Interviewer: The target is a HIT domain-containing protein from Actinomycetota, with this sequence: MADGLNRMWAGWRGEYVAGIGEVPTDGCPLCGAVDPSGPQADWIVHRGRNCSVILNAFPYTSGHVLVLVNRHVASLESLTGDEADELWRLVRHSHRAIMAAYSPDGANIGANLGTAAGAGVPDHLHLHVLPRWEADTSFVTSVAGMRVLPEALDETAAKLKAAWPTDRPGTGRREADAS

The starting binder is a 94-residue minibinder: NAFEEIAKASNALRRFQKTGDYEALLEAVKIFKRIMKEALEEFKETGRLPYYLEGIAIGRKNREEIIEAMERYIEGLEEVEKFAEEKIEELRRQ

Predicted complex (target, then binder):
């Protein structure tokens, strides 16, 4: 068990410069979460060139996603231009997918930068995009006066994947240029 | 680890949704309640949340609002727990 997880997470760490060898990971959960061959791959909603959108694992609200760079980097200043452009684009796509799938009352977009701001993984930059309803502070969400249990994660993944914005045909260069 | 426990609870919730197995619902709710209660204690002591609970802090302006949200979430889990226990007992009496 531990040996398999260590191998799975040992791909990289720290600032990445093209051509520099891999830096061993120390078990970053977000590096693991974006690994398309890892145990969390079913919860990757979208994998782009430089950034990914993954489900937030704890289901206190349906449709909550993390938008993050694939590299293990901590700071906004460490982002390449392509990474920054893709990151914001995926935030916009995430919001669109959430609105289409859930019709929430609103949404939050935010980040906790650094431990003092409450970041749980301060070494791997991630942005939250989450739907909000007027009474969404309970495990059992009230909708139109009815009690609603939260979804299983695989159902949430399916809804967001189905609602994910599609780039127009013939504009793949724009996606590649932005990545 | 926490991912494995959350995945177990999510799979149990899926079983409940597909089959109506209230034992599976109870299994899921107990795991989520333990995770949230432990996180609440840690938050009260340190002000930190595990990454999968950071969303609770987004849009809230202070520590008290975050604690209140976590407590309300626990209350919801306790309501579902009681519901599941009652349904299990009803079925056993039949």

Where do they meet?

Designer: The binder's three helices gather around target F58, Y60, F139 and L149 to L153, while a long binder loop reaches target H126 and H128. All structures and outcomes here are computed, not measured. Each variant is compared with the template, the best design so far.

Interviewer: Are the binder substitutions I6M, F16Y, M36Q and R60M together expected to increase affinity?

Designer: No, a decrease is expected. In helix 1, M6 keeps target F58 but loses A57, and Y16 moves from target L149 to M146. In helix 2, Q36 trades nonpolar contact with target F58 for a hydrogen bond to Y60. Loop residue M60 removes a positive charge near target R132 but finds no lasting partner. The binder shifts, and no single substitution can be blamed.

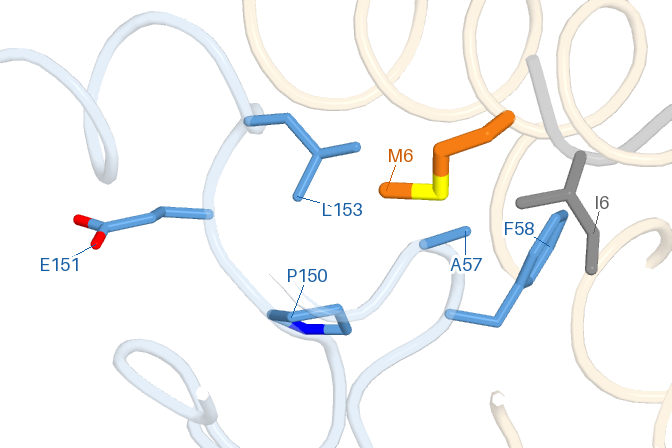
I6M near target A57, F58 and L153, with the old side chain gray, the new one orange and target residues blue. The close-ups each come from a single predicted structure, whose polar contacts are dashed; the text goes by what most predictions agree on, which may be fewer bonds.

Interviewer: Does the Y52L, L77I variant gain or lose affinity?

Designer: Neither; predicted affinity is conserved. Loop residue 52 keeps its backbone hydrogen bond to target N56, while its side chain moves from target F58 to A57. In helix 3, I77 meets target F139 as leucine does. Both positions seem to accept another hydrophobic shape, and the template stays.

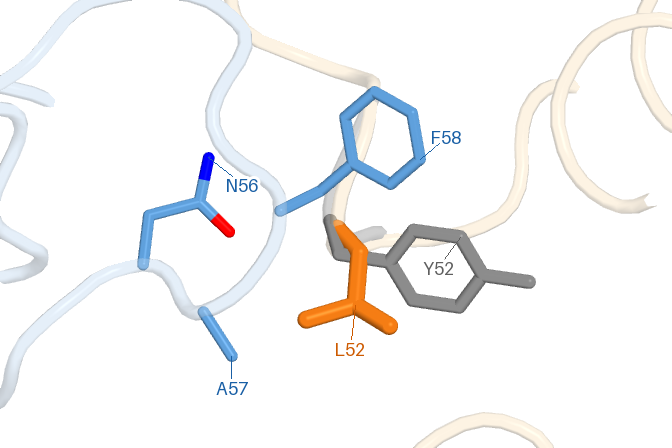
Y52L beside target N56, A57 and F58.

Interviewer: Characterise the outcome of Y52K with R72H.

Designer: Binding is predicted to be impaired. K52 retains the backbone bond but leaves target F58 for W12. In helix 3, H72 loses arginine's hydrogen bond to target T137. Leucine also gives up F58 at position 52, so lysine's charge or the change at 72 is a likelier cause.

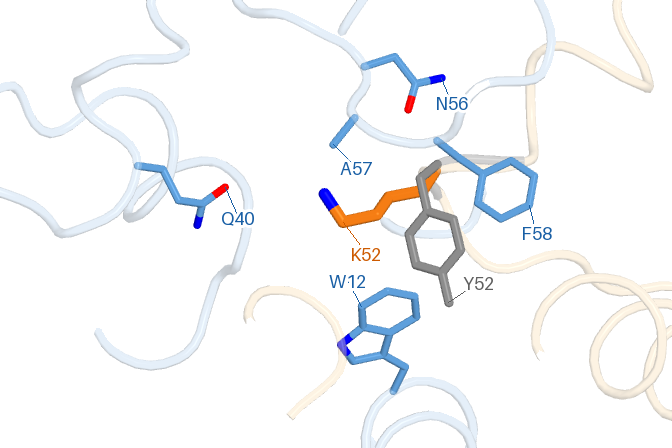
Y52K near target W12, N56 and F58, with the old binder overlaid on the new pose.

Interviewer: Should I6F with S10Y raise affinity?

Designer: No, it is expected to fall. F6 still meets target A57 and F58. Y10, also in helix 1, hydrogen-bonds to the backbone of target A57 instead of L153 and reaches P59. The two rings may crowd this face: the binder shifts, and its R72 and E79 lose their bonds to target T137 and R147.

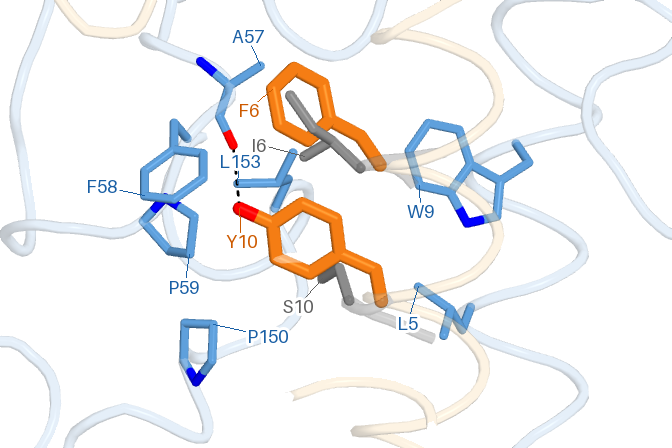
S10Y and I6F near target A57, F58, P59 and L153, with the old binder overlaid on the new pose.

Interviewer: Is affinity gained or lost with L13I and E54P?

Designer: The predicted loss is large, and the binder has no reliable placement. In the template, helix 1's L13 only grazes target P150 to A152, whereas loop residue E54 hydrogen-bonds to target H126, H128 and the G120 backbone. Proline cannot replace that carboxylate and restricts the loop, making it the likelier culprit, though it is not tested alone.

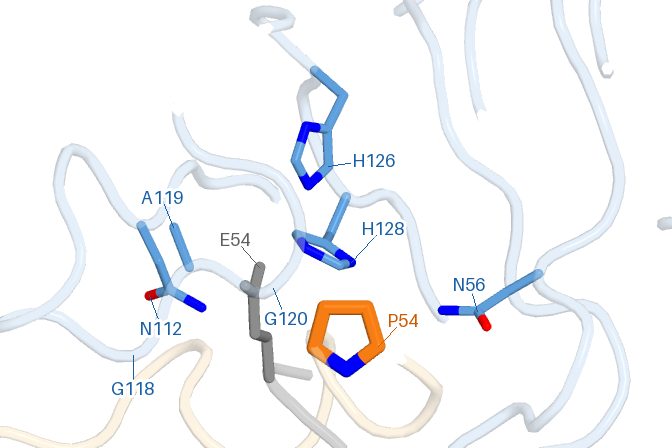
E54P among target A119, G120, H126 and H128.

Interviewer: How would you describe binding with A7I and Y73I?

Designer: Essentially unchanged in the prediction. I7 extends from helix 1 onto target W43, which alanine hardly reaches. In helix 3, I73 keeps target Y60 and F139 but gives up tyrosine's contact with F58 and its hydrogen bonds to P59 and T137. A gain may offset a loss; neither substitution is adopted here.

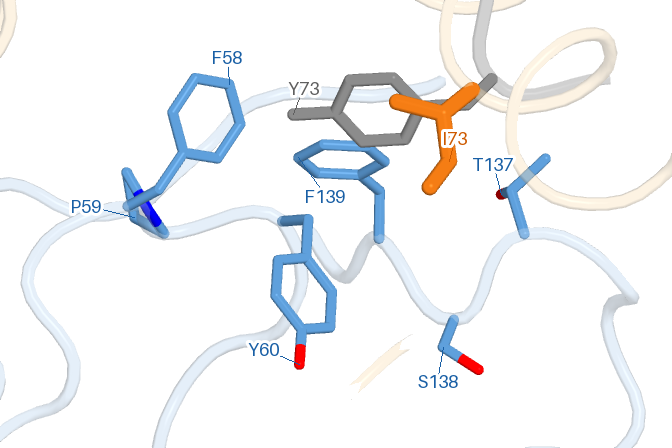
Y73I near target F58, P59, Y60 and F139.

Interviewer: Is an increase expected from R48V with L49R?

Designer: No, a decrease, with no trustworthy pose to inspect. In the template's loop, R48 lies against target T115, and L49 skims target G118 to G120. Shortening one side chain and charging the next may unsettle the loop, but the contacts cannot establish why.

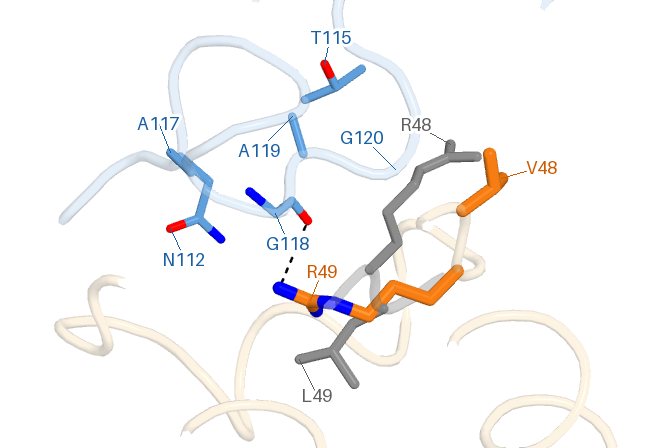
L49R and R48V near target T115 and G118 to G120.

Interviewer: Does F16Y with G76L gain or lose affinity?

Designer: Neither, as modelled. Y16 draws back from target L149. L76 gives helix 3 a hydrophobic contact with target F139 that glycine scarcely offers, but binder F32 loses that same ring. This looks like an exchange of contacts, and the template stands.

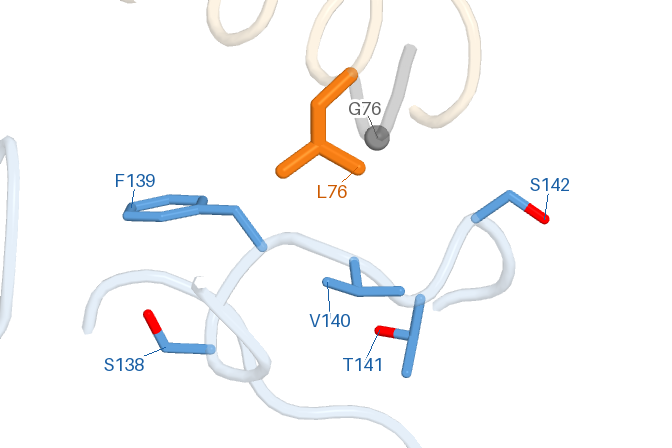
G76L beside target S138, F139 and V140.

Interviewer: What is the outcome of F32Y with Y51R?

Designer: Weaker predicted binding. In helix 2, Y32 holds target F58 and P59 but loses F139. Loop residue R51 keeps target L30 and V121 but loses P29 and L66, and the binder shifts. Both substitutions add polarity against nonpolar surfaces, which plausibly explains the decline.

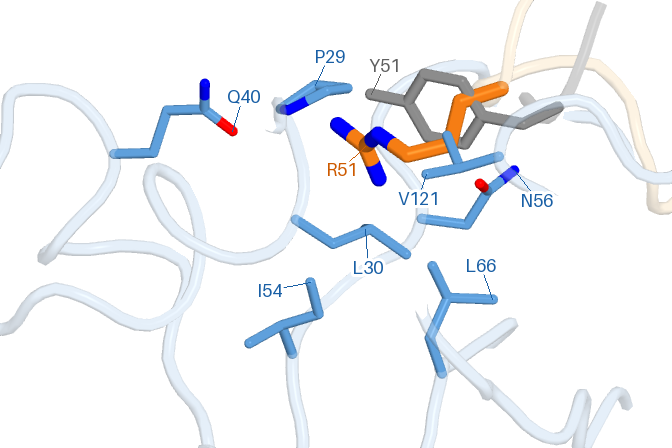
Y51R near target P29, L30, L66 and V121.

Interviewer: Are F16W and I58F expected to improve affinity?

Designer: No change is expected. W16 moves from target L149 to V143. The new loop phenylalanine covers target N108, G110, H128 and L130 much as isoleucine does, and its backbone bonds to target R132. Meanwhile, binder R72 and E79 lose their polar links. The larger rings seem to fit without net benefit, so neither is kept.

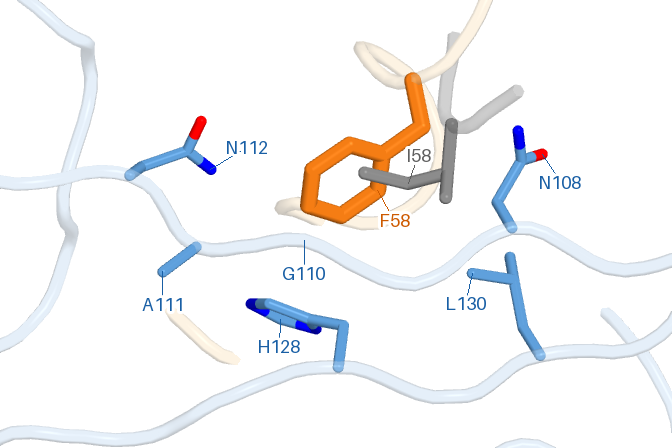
I58F against target N108, G110, H128 and L130.

Interviewer: Which way does affinity move with I6V and L13F?

Designer: Down, in the prediction. V6 retains target A57 and F58, and F13 rests on target L149 to E151, where leucine makes little contact. But the binder shifts, and its S10 loses the hydrogen bond to target L153. Filling one space may cost the fit nearby.

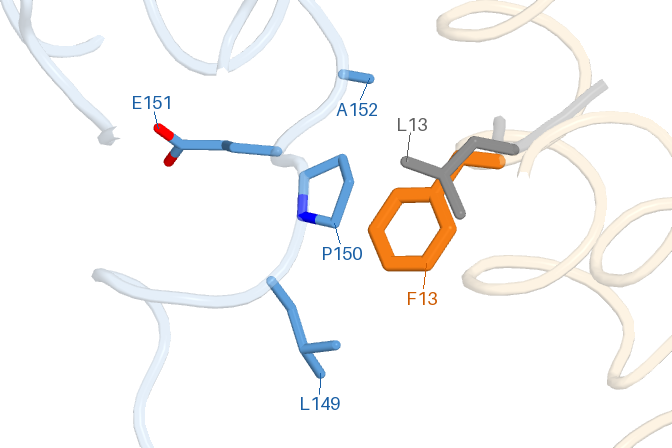
L13F beside target L149, P150, E151 and A152.

Interviewer: Characterise binding with S10M and P50I.

Designer: It is predicted to be severely impaired, with no dependable pose. Methionine cannot make the side-chain hydrogen bond that serine can offer the target's L153 backbone. Binder P50 only brushes target G120, but its ring may hold the loop in shape. Either loss could be responsible.

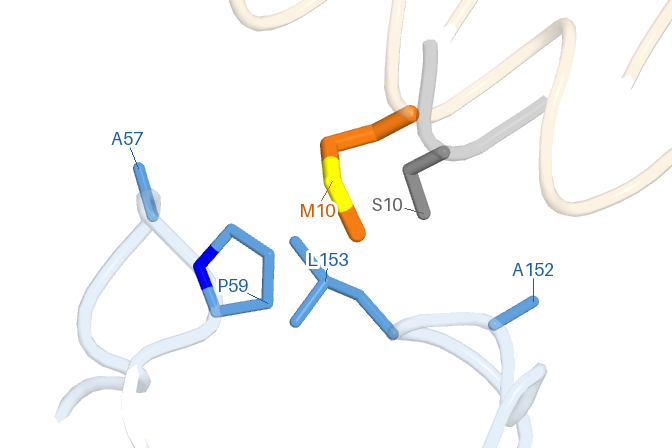
S10M near target A57, P59, A152 and L153.

Interviewer: Is the combination F3M, S10N, Q17K and Y51F expected to increase affinity?

Designer: Yes, an increase is expected, and this becomes the template. In helix 1, M3 largely gives up phenylalanine's contacts with target P39, Q40 and W43. N10 hydrogen-bonds to the target's A57 backbone while touching L153, and K17 preserves glutamine's bond to the P150 backbone. F51 stays on target P29 and L30 but leaves L66 and V121.

Tyrosine at position 10 also bonds to A57, so asparagine's advantage may be doing so with less bulk. Phenylalanine at 51 plausibly suits its nonpolar neighbours. The pose shifts, though, and the credit cannot be divided.

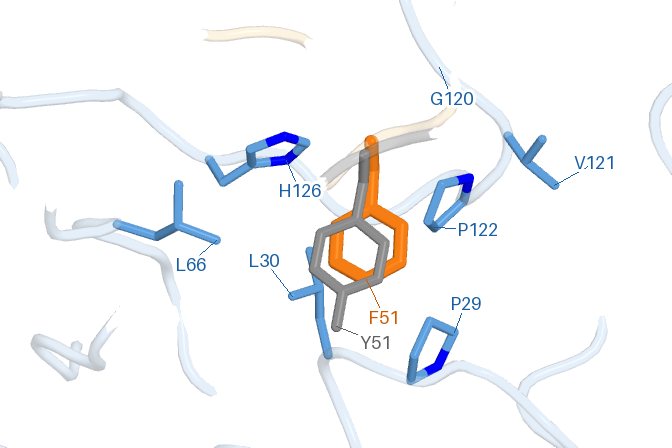
Y51F near target P29, L30, L66 and V121.

Interviewer: Against that template, does I58M with V80L gain or lose affinity?

Designer: It gains predicted affinity, and both substitutions carry forward. M58 lies across the target's strands at N108, G110, H128 and now L130, and its backbone bonds to R132. In helix 3, L80 leaves target V140 and only grazes M146 and L149. As the pose adjusts, binder E54 adds a hydrogen bond to target N112.

Methionine's flexibility may help the loop settle. However, the I58F variant makes those same bonds without a predicted gain, so they are not the whole explanation.

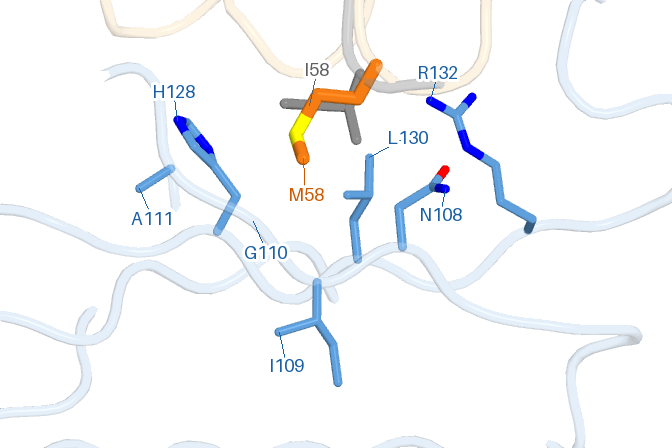
I58M against target N108, G110, H128, L130 and R132.

Interviewer: And how does binding fare with A7I and R14S?

Designer: It is predicted to improve, so both join the template. I7 covers target P39, Q40 and W43, the patch vacated after F3M. Further along helix 1, S14 replaces arginine's salt bridge to target D154 with a hydrogen bond. The binder shifts, bringing its N10 against target W43 and its L13 against P150.

A7I brings no net gain alongside Y73I, when binder F3 is still present. Its value may depend on that vacancy, or serine may contribute by letting the helix sit closer.

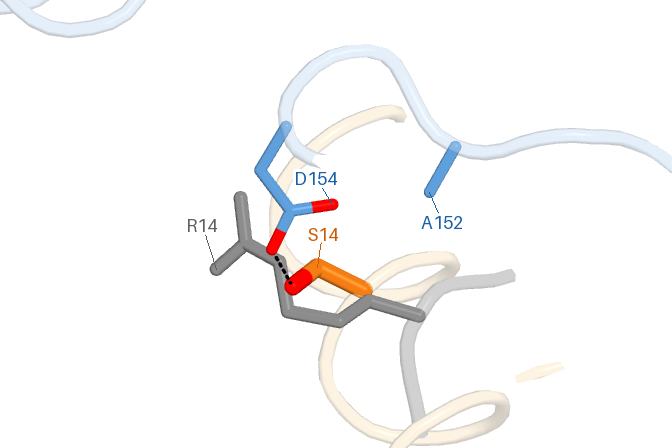
R14S near target A152 and D154.

Interviewer: Which design is best overall?

Designer: That one, combining F3M, A7I, S10N, R14S, Q17K, Y51F, I58M and V80L. Its interface is confidently modelled, and it is predicted to bind far better than the start: NAMEEIIKANNALSRFKKTGDYEALLEAVKIFKRIMKEALEEFKETGRLPFYLEGIAMGRKNREEIIEAMERYIEGLEELEKFAEEKIEELRRQ

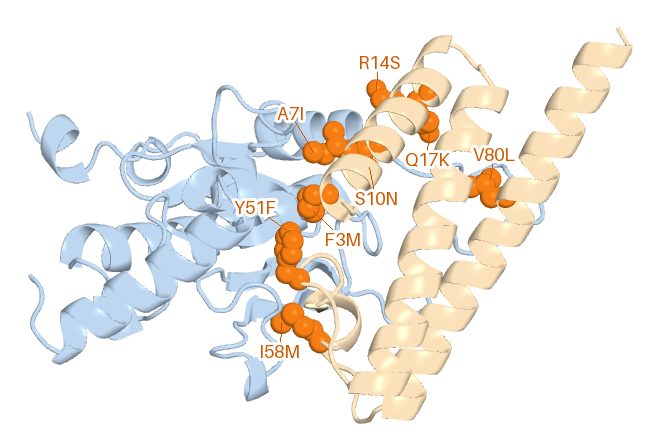
The final complex, with the target pale blue, the binder pale orange and side chains that differ from the start as orange spheres.

Interviewer: What does this target want from a binder?

Designer: The predictions favor hydrophobic cover for target F58, supplied by binder I6, F32, I35, M36, Y52, L53 and Y73. In the loop, they favor a nonpolar ring at 51 against target P29 and L30, glutamate at 54 bonding to target N112, H126 and H128, and methionine at 58 across the strands.

Along helix 1, they favor isoleucine at 7 by target W43, compact hydrogen-bonding side chains at 10 and 14, and lysines at 17 and 18, which pair with target E155 and D154 in the final model. Binder positions 16, 73 and 77 appear to tolerate other hydrophobic shapes.

They argue against bulk at 10, charge at 51 or 52, replacing I6 or L13, and disturbing loop residues 48 to 50 or E54. Every substitution is judged in company, so these preferences remain inferences.